The chemical problem at this site is to cover a largely nonpolar helical surface while also satisfying the backbone hydrogen bonds of an adjacent strand edge, which is bordered by charged side chains. The target is a Roadblock/LAMTOR2 domain-containing protein from Thermococcus, and the binder is a 66-residue minibinder.

Target sequence: MAAVDLVMDKILTDMLEIDGVIGTIVVDKDGLVIESAMKKNLDREAIAGVLHELVSAIKLIGDQFGSGELKEAILEYKNARTFVNPIGADYYLIVIGDSELNLGRMKLELRKVLPKLEEMLY

Starting binder: SIPHEVLIKAPKPVPDELAARVKAFLEPYMDLDGGDETVDVIVTVRWDDGAVFIAILRPLTEEERR

This is the structural model for those sequences.
């Protein structure tokens, strides 16, 4: 769906204007990249694959707790922050940021963006 | 390279195998910060029911290594 891909690409690209965001990637449930936008030359397929493996482990941990669906995962290290959020049942949004990325601001932006992406993918 | 361990805060015990999988996936991403193995890596996970899992991958101290 070329028109849907162009709209989704614009949403992902517009997110790069948020202070600290360096990349946005939509992946499917198998970790394959659907669409992405990047400020830097990062290996988006490798990032998606590794984070898919992390999400798989996290889902099994949630099963041990008897918890519902994954809501979010936030990975933090010295100079980077990564957000992983489900889009419906079959996709994930990955946001890669640097240390400037404000966690509260990003959570507010995700509330706006995630329903839009879901609408486009379903 | 410096050995690391995972410190876990969770509402229920996490099987060692799953904790090890989280550790294994976090270790390569330490290279994204210039290979500084002395910094912690933190993952925070939330589920729809309000459950929270926190894992901290931290370098072992010199005492812990021996």
């Amino acid at each position: 769906m070329a028109a849907v891909d162009l709209v989704m690409d614009k949403i992902l690209t517009d997110m790069l204007e948020i202070d600290g965001v360096i990349g946005t990637i939509v992946v499917d449930k198998d970790g394959l990249v659907i669409e992405s936008a990047m400020k830097k030359n990062l290996d988006r397929e490798a990032i998606a694959g590794v984070l898919h493996e992390l999400v798989s482990a996290i889902k099994l941990i949630g099963d041990q707790f008897g918890s519902g669906e994954l809501k979010e995962a936030i990975l933090e290290y010295k100079n980077a922050r990564t957000f992983v959020n489900p889009i419906g049942a079959d996709y994930y949004l990955i946001v890669i940021g640097d240390s400037e990325l404000n966690l509260g601001r990003m959570k507010l932006e995700l509330r706006k963006v995630l329903p839009k992406l879901e609408e486009m993918l379903y | 390279s410096i050995p690391h361990e995972v410190l876990i805060k969770a509402p229920k015990p996490v099987p060692d195998e799953l904790a090890a999988r989280v550790k294994a996936f976090l270790e390569p991403y330490m290279d994204l910060d210039g290979g500084d193995e002395t910094v912690d890596v933190i993952v925070t996970v939330r589920w729809d029911d309000g459950a929270v899992f926190i894992a901290i991958l931290r370098p072992l101290t010199e005492e812990e290594r021996r």

All structures and effects on binding here come from computational prediction, not from measurement. Mutations are always in the binder, and each candidate is built on and compared with the working design, meaning the best one so far.

W47I is predicted to weaken binding greatly. Trp47, at the end of the binder's second strand, reaches target Ile58, Ile61, Gly62, Phe65, Ser67, Glu69 and Leu70. Isoleucine touches only target Ser67 and Gly68, and binder Lys12 and Asp49 lose their hydrogen bonds to the target. The short, beta-branched side chain probably cannot fill the space between helix and loop, so Trp47 stays.

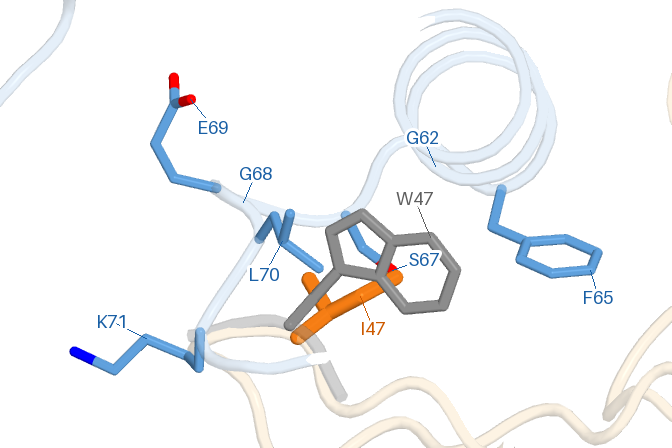
W47I near target Gly62, Phe65, Ser67 and Leu70, with the old side chain gray, the new one orange and target residues blue. These views use one predicted model apiece and draw its polar contacts as dashes; the text counts only contacts that most of the models share.

With V45Y, the candidate is far inferior by the score. Val45, on the same binder strand, rests against target Ile58. The tyrosine variant cannot be placed on the target with confidence, so crowding by the ring is only a plausible guess.

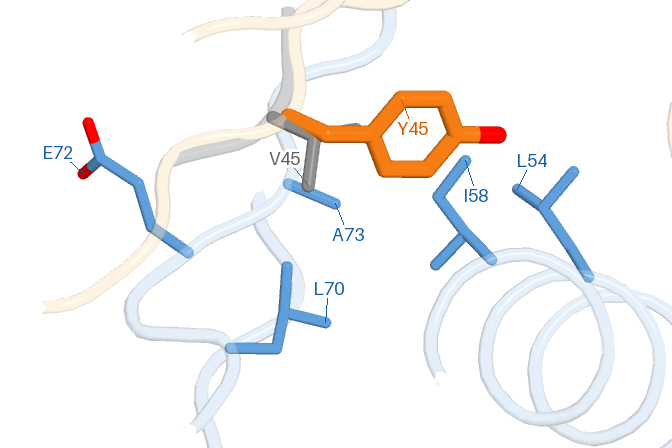
V45Y beside target Leu54, Ile58, Leu70 and Ala73.

A10G+L18M is predicted to weaken binding. Glycine gives up the contact between the binder's loop residue Ala10 and target Phe65. In the first binder helix, Met18 keeps target Ile61 but trades Leu60 for the polar Gln64. Either loss of nonpolar packing could be responsible, and neither mutation is kept.

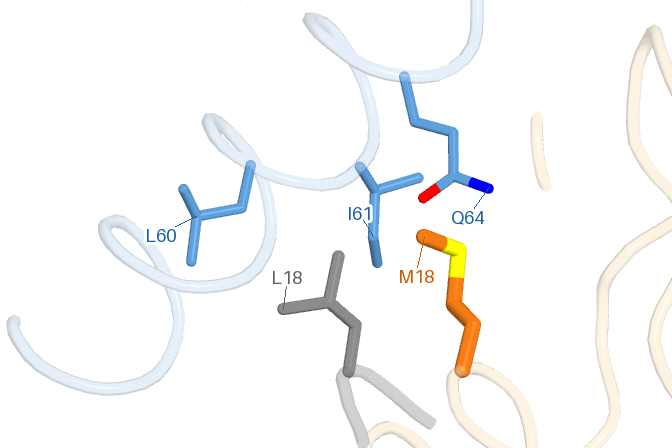
L18M with target Leu60, Ile61 and Gln64.

V45W comes out far inferior by the score. The indole reaches target Ile61, Leu70 and Ala73 as well as Ile58, but target Phe65 loses its contact with binder Ala10 and its hydrogen bond from Lys12. A large ring here seems to gain neighbors at the expense of the surrounding fit.

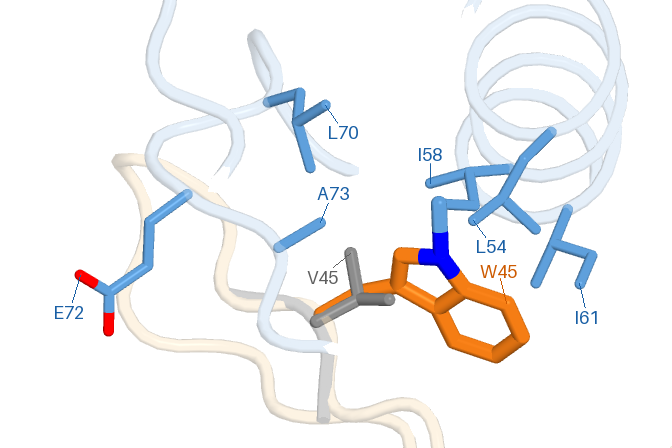
V45W among target Ile58, Ile61, Leu70 and Ala73.

F25A is predicted to strengthen binding. Phe25, in the first binder helix, lies against target Glu53 and Leu54. Alanine keeps only Leu54, which binder Leu26 now reaches too. Removing the ring may let the helix settle more comfortably on the target, and F25A enters the working design.

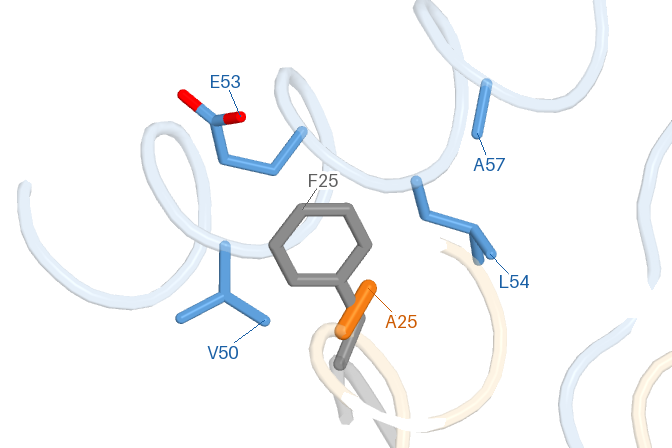
F25A facing target Val50, Glu53, Leu54 and Ala57.

The pair V14W+R46E is predicted to weaken binding sharply. Binder loop residue Val14 touches target Ile61 and Phe65, whereas tryptophan lies across Leu54, Ala57, Ile58 and Ile61. Glu46 keeps the strand's backbone bonds and forms a salt bridge with target Lys71, but sits near the like-charged Glu72. The binder shifts, gaining some helix contacts while its Lys12 and Pro15 leave target Phe65 and Gln64. The blame cannot be assigned to either mutation alone.

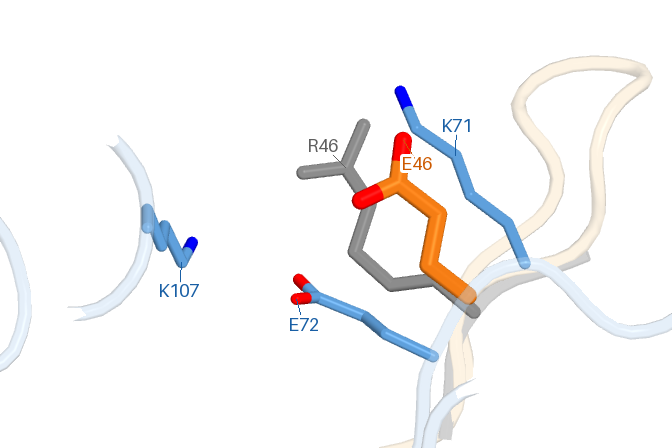
R46E near target Lys71, Glu72 and Lys107.

A25Y is far inferior by the score. Where alanine touches only target Leu54, tyrosine adds Glu53 and Ala57. Together with the phenylalanine result, this suggests that a rigid aromatic ring fits poorly between the two helices, however much it touches.

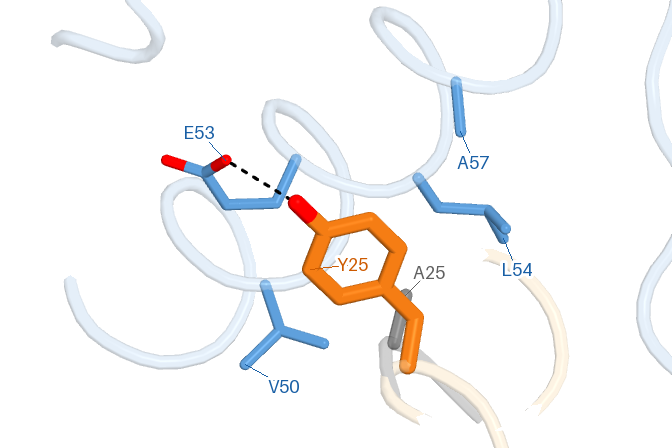
A25Y alongside target Val50, Glu53, Leu54 and Ala57.

V43L is superior by the score. On the binder's second strand, Val43 contacts Leu75 of the target strand, while leucine reaches Leu54 of the target helix. The extra carbon plausibly extends nonpolar packing across the groove between them. The working design now carries F25A+V43L.

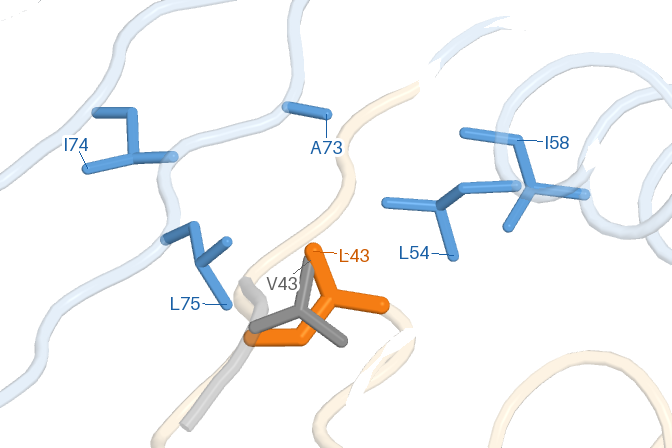
V43L with target Leu54, Ile58, Ala73 and Leu75.

V45K is predicted to weaken binding severely, and no reliable bound arrangement emerges. Replacing valine beside target Ile58 would probably bury a charge in nonpolar surroundings. Given the tyrosine and tryptophan results, this position appears to need something both small and hydrophobic.

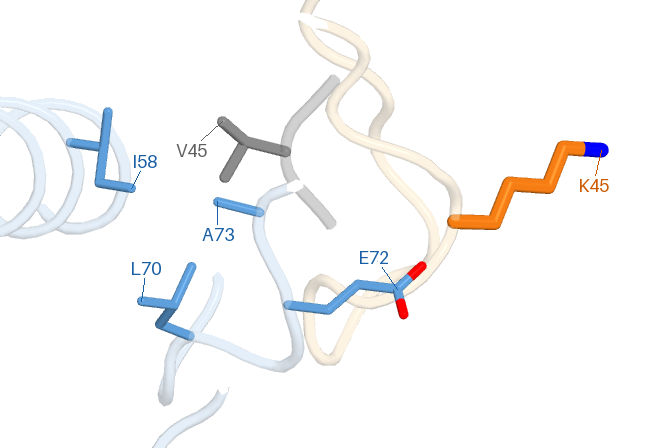
V45K laid onto the earlier design's pose, with target Ile58, Leu70, Glu72 and Ala73.

A10V+D48H gives a candidate that is inferior by the score. Val10 still touches target Phe65, but its binder neighbor Pro11 no longer does. His48, in the loop after the second strand, keeps aspartate's backbone bond and packing with target Glu69 and adds Lys71. Disturbed packing around Phe65 is one possible cause, though the histidine cannot be excluded.

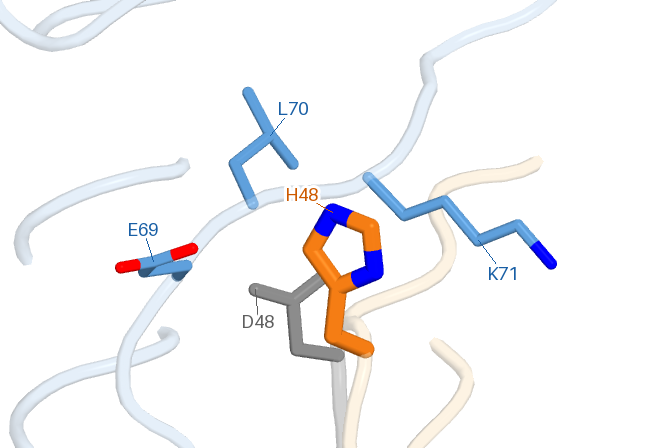
D48H next to target Glu69, Leu70 and Lys71.

D40P leaves predicted binding about the same. This binder loop position only grazes target Glu76 and Tyr77 with either side chain, which may be why losing the charge and stiffening the backbone matter little. Some nearby contacts rearrange, and Asp40 is retained.

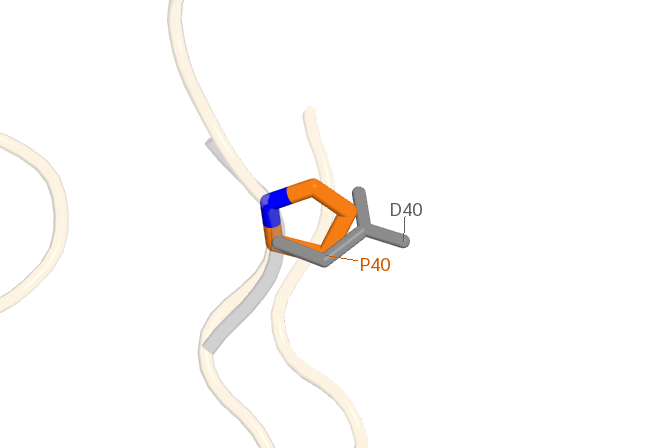
D40P, with no target residue close enough to be drawn.

R46M is about level with the working design by the score. Methionine loses arginine's salt bridge to target Glu72, removes a positive charge near target Lys107 and leans on Lys71 instead. The backbone bonds to target Lys71 and Glu72 persist, so the side-chain effects may cancel or simply matter less than strand pairing. Arg46 stays.

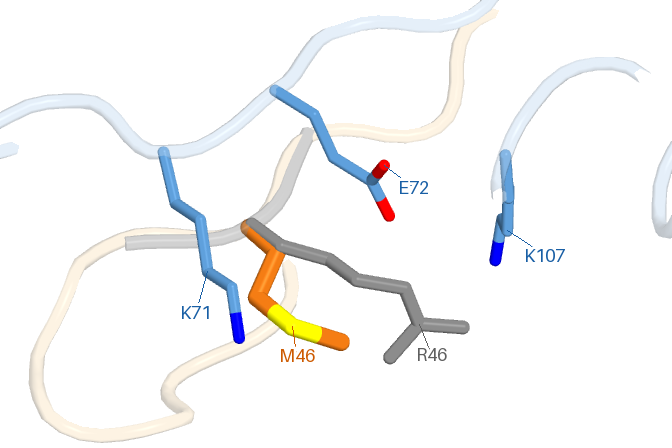
R46M beside target Lys71, Glu72 and Lys107.

D48A makes no appreciable difference to predicted binding. Alanine stops packing against target Glu69 but preserves the backbone bond to it, and binder Asp49 gains a backbone bond with target Ser67. The carboxylate at position 48 looks dispensable, although the mutation is not adopted.

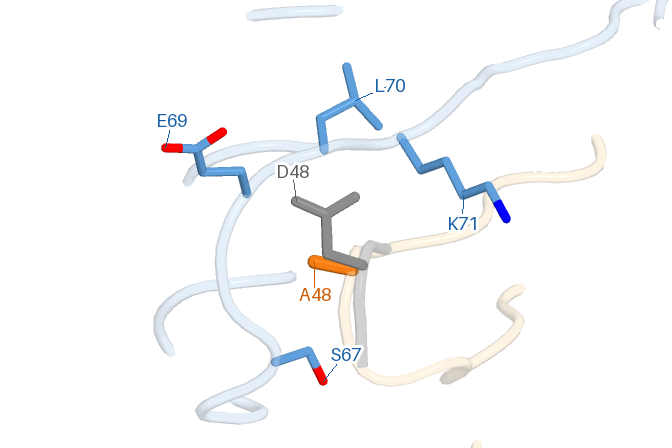
D48A near target Ser67, Glu69, Leu70 and Lys71.

With Y29M, the score is essentially unchanged. Tyr29 in the first binder helix contacts target Leu75 and Tyr77, and methionine adds Val50 and Leu51. Among other rearrangements, binder Leu26 and Leu32 lose contact with target Leu54 and Tyr77, respectively. Gains and losses may offset each other, and Tyr29 remains.

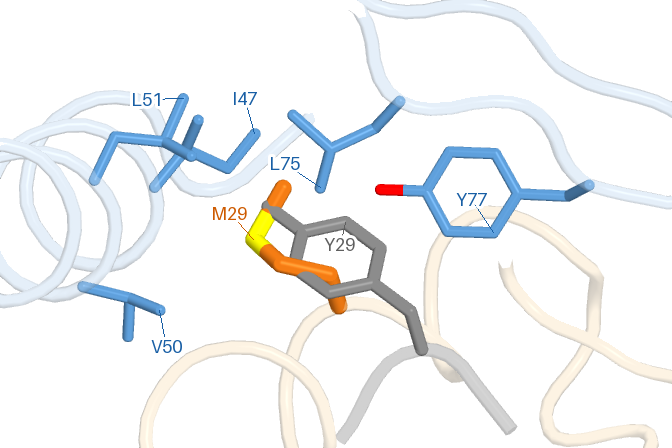
Y29M among target Val50, Leu51, Leu75 and Tyr77.

L18D+I42V is predicted to weaken binding. Leu18 covers target Leu60 and Ile61, while aspartate loses Leu60 and brings a charge against Ile61. Val42 makes the same backbone bond to target Glu76 as isoleucine does. Chemistry points to the aspartate as the likelier cause, but neither mutation is tested alone.

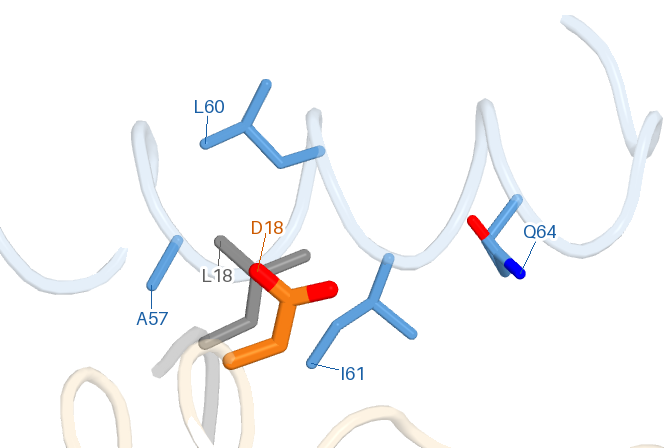
L18D facing target Ala57, Leu60, Ile61 and Gln64.

A25K is roughly neutral by the score. Lysine keeps alanine's contact with target Leu54 and also lies against Glu53, without forming a salt bridge. Its flexible chain can presumably bend out of the way where an aromatic ring cannot. The working design keeps Ala25.

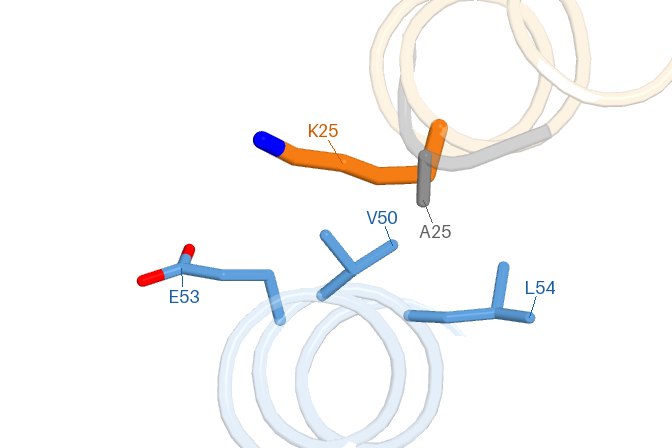
A25K with target Val50, Glu53 and Leu54.

For D48A+D49T, predicted binding holds about steady. Ala48 again keeps only its backbone bond to target Glu69. Like the aspartate it replaces, Thr49 touches and hydrogen-bonds to target Ser67, now through that residue's backbone. This binder loop seems able to do without both charges, but the pair is not carried forward.

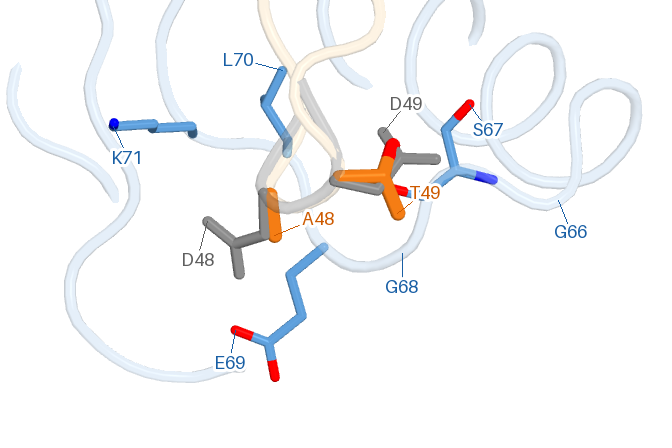
D48A+D49T along the target segment from Gly66 to Lys71.

D33M+V39A is predicted to strengthen binding. Asp33, in the first binder helix, only brushes target Lys78, whereas methionine nestles among target Ile47, Tyr77, Ala80 and Ile96. In the following loop, Ala39 keeps valine's contact with target Lys78 and adds Tyr77. Binder Tyr29 moves off target Tyr77 and hydrogen-bonds to Thr82. Filling a hydrophobic patch with methionine is an attractive explanation, but the credit belongs to the pair, and both join the working design.

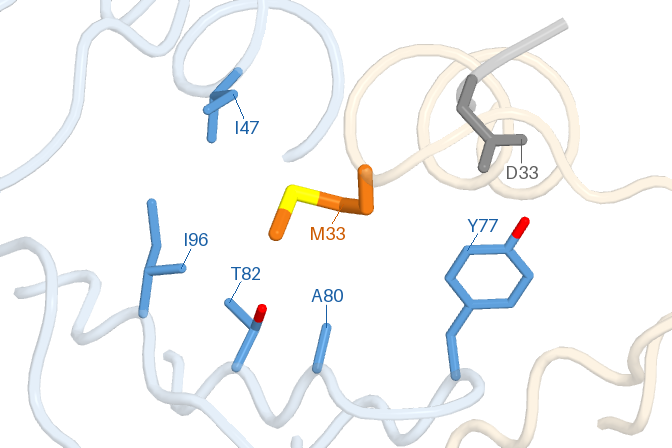
D33M with target Ile47, Tyr77, Ala80, Thr82 and Ile96, the old binder laid onto the new pose.

V14M+W47L is about equal to the working design by the score. Met14 touches target Ile61 and Phe65, as valine does. Leu47 retains only target Gly62 and Ser67 from tryptophan's broad footprint, while binder Asp48 gains hydrogen bonds to the backbone of target Ser67 and Glu69. The contacts do not clearly explain why this fares so differently from W47I. Leucine's shape, Met14 or the mutations adopted since could each contribute. The pair is not kept.

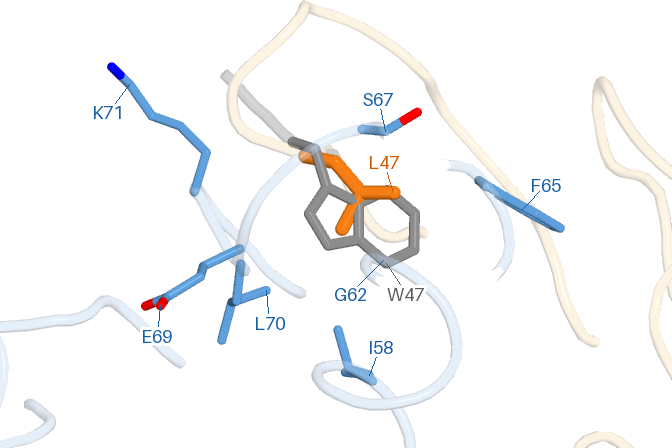
W47L near target Ile58, Gly62, Phe65, Ser67 and Leu70.

The best design overall is F25A+D33M+V39A+V43L, which is far superior to the start by the score and has a confidently predicted interface.

Final sequence: SIPHEVLIKAPKPVPDELAARVKAALEPYMDLMGGDETADVILTVRWDDGAVFIAILRPLTEEERR

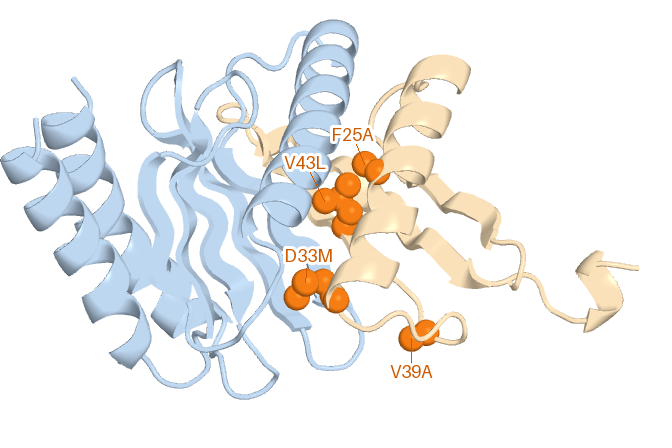
The whole final complex, with the target pale blue, the binder pale orange and side chains that differ from the start as orange spheres.

For this target, the predictions favor a paired strand flanked by well-sized nonpolar side chains. Binder positions 42, 44, 46 and 48 make backbone hydrogen bonds along the target from Glu76 to Glu69, and the charges at 46, 48 and 49 appear optional. Facing target Leu54 and Ile58, the preferred residues are leucine at binder position 43 and a compact valine at 45. Binder Trp47 gives broad coverage where the target helix meets its loop, though leucine is tolerated alongside Met14.

On the binder helix, the predictions favor leucine at 18 against target Leu60 and Ile61, a small or flexible residue at 25, and Met33 against the patch around target Ile47 and Ile96, accompanied by Ala39 in the next loop. They also favor keeping the binder loop from Ala10 to Val14 seated on target Phe65. What they argue against is an aromatic ring at 25 or 45, lysine at 45, isoleucine at 47 and, less certainly because each comes paired with another mutation, aspartate at 18 or tryptophan at 14.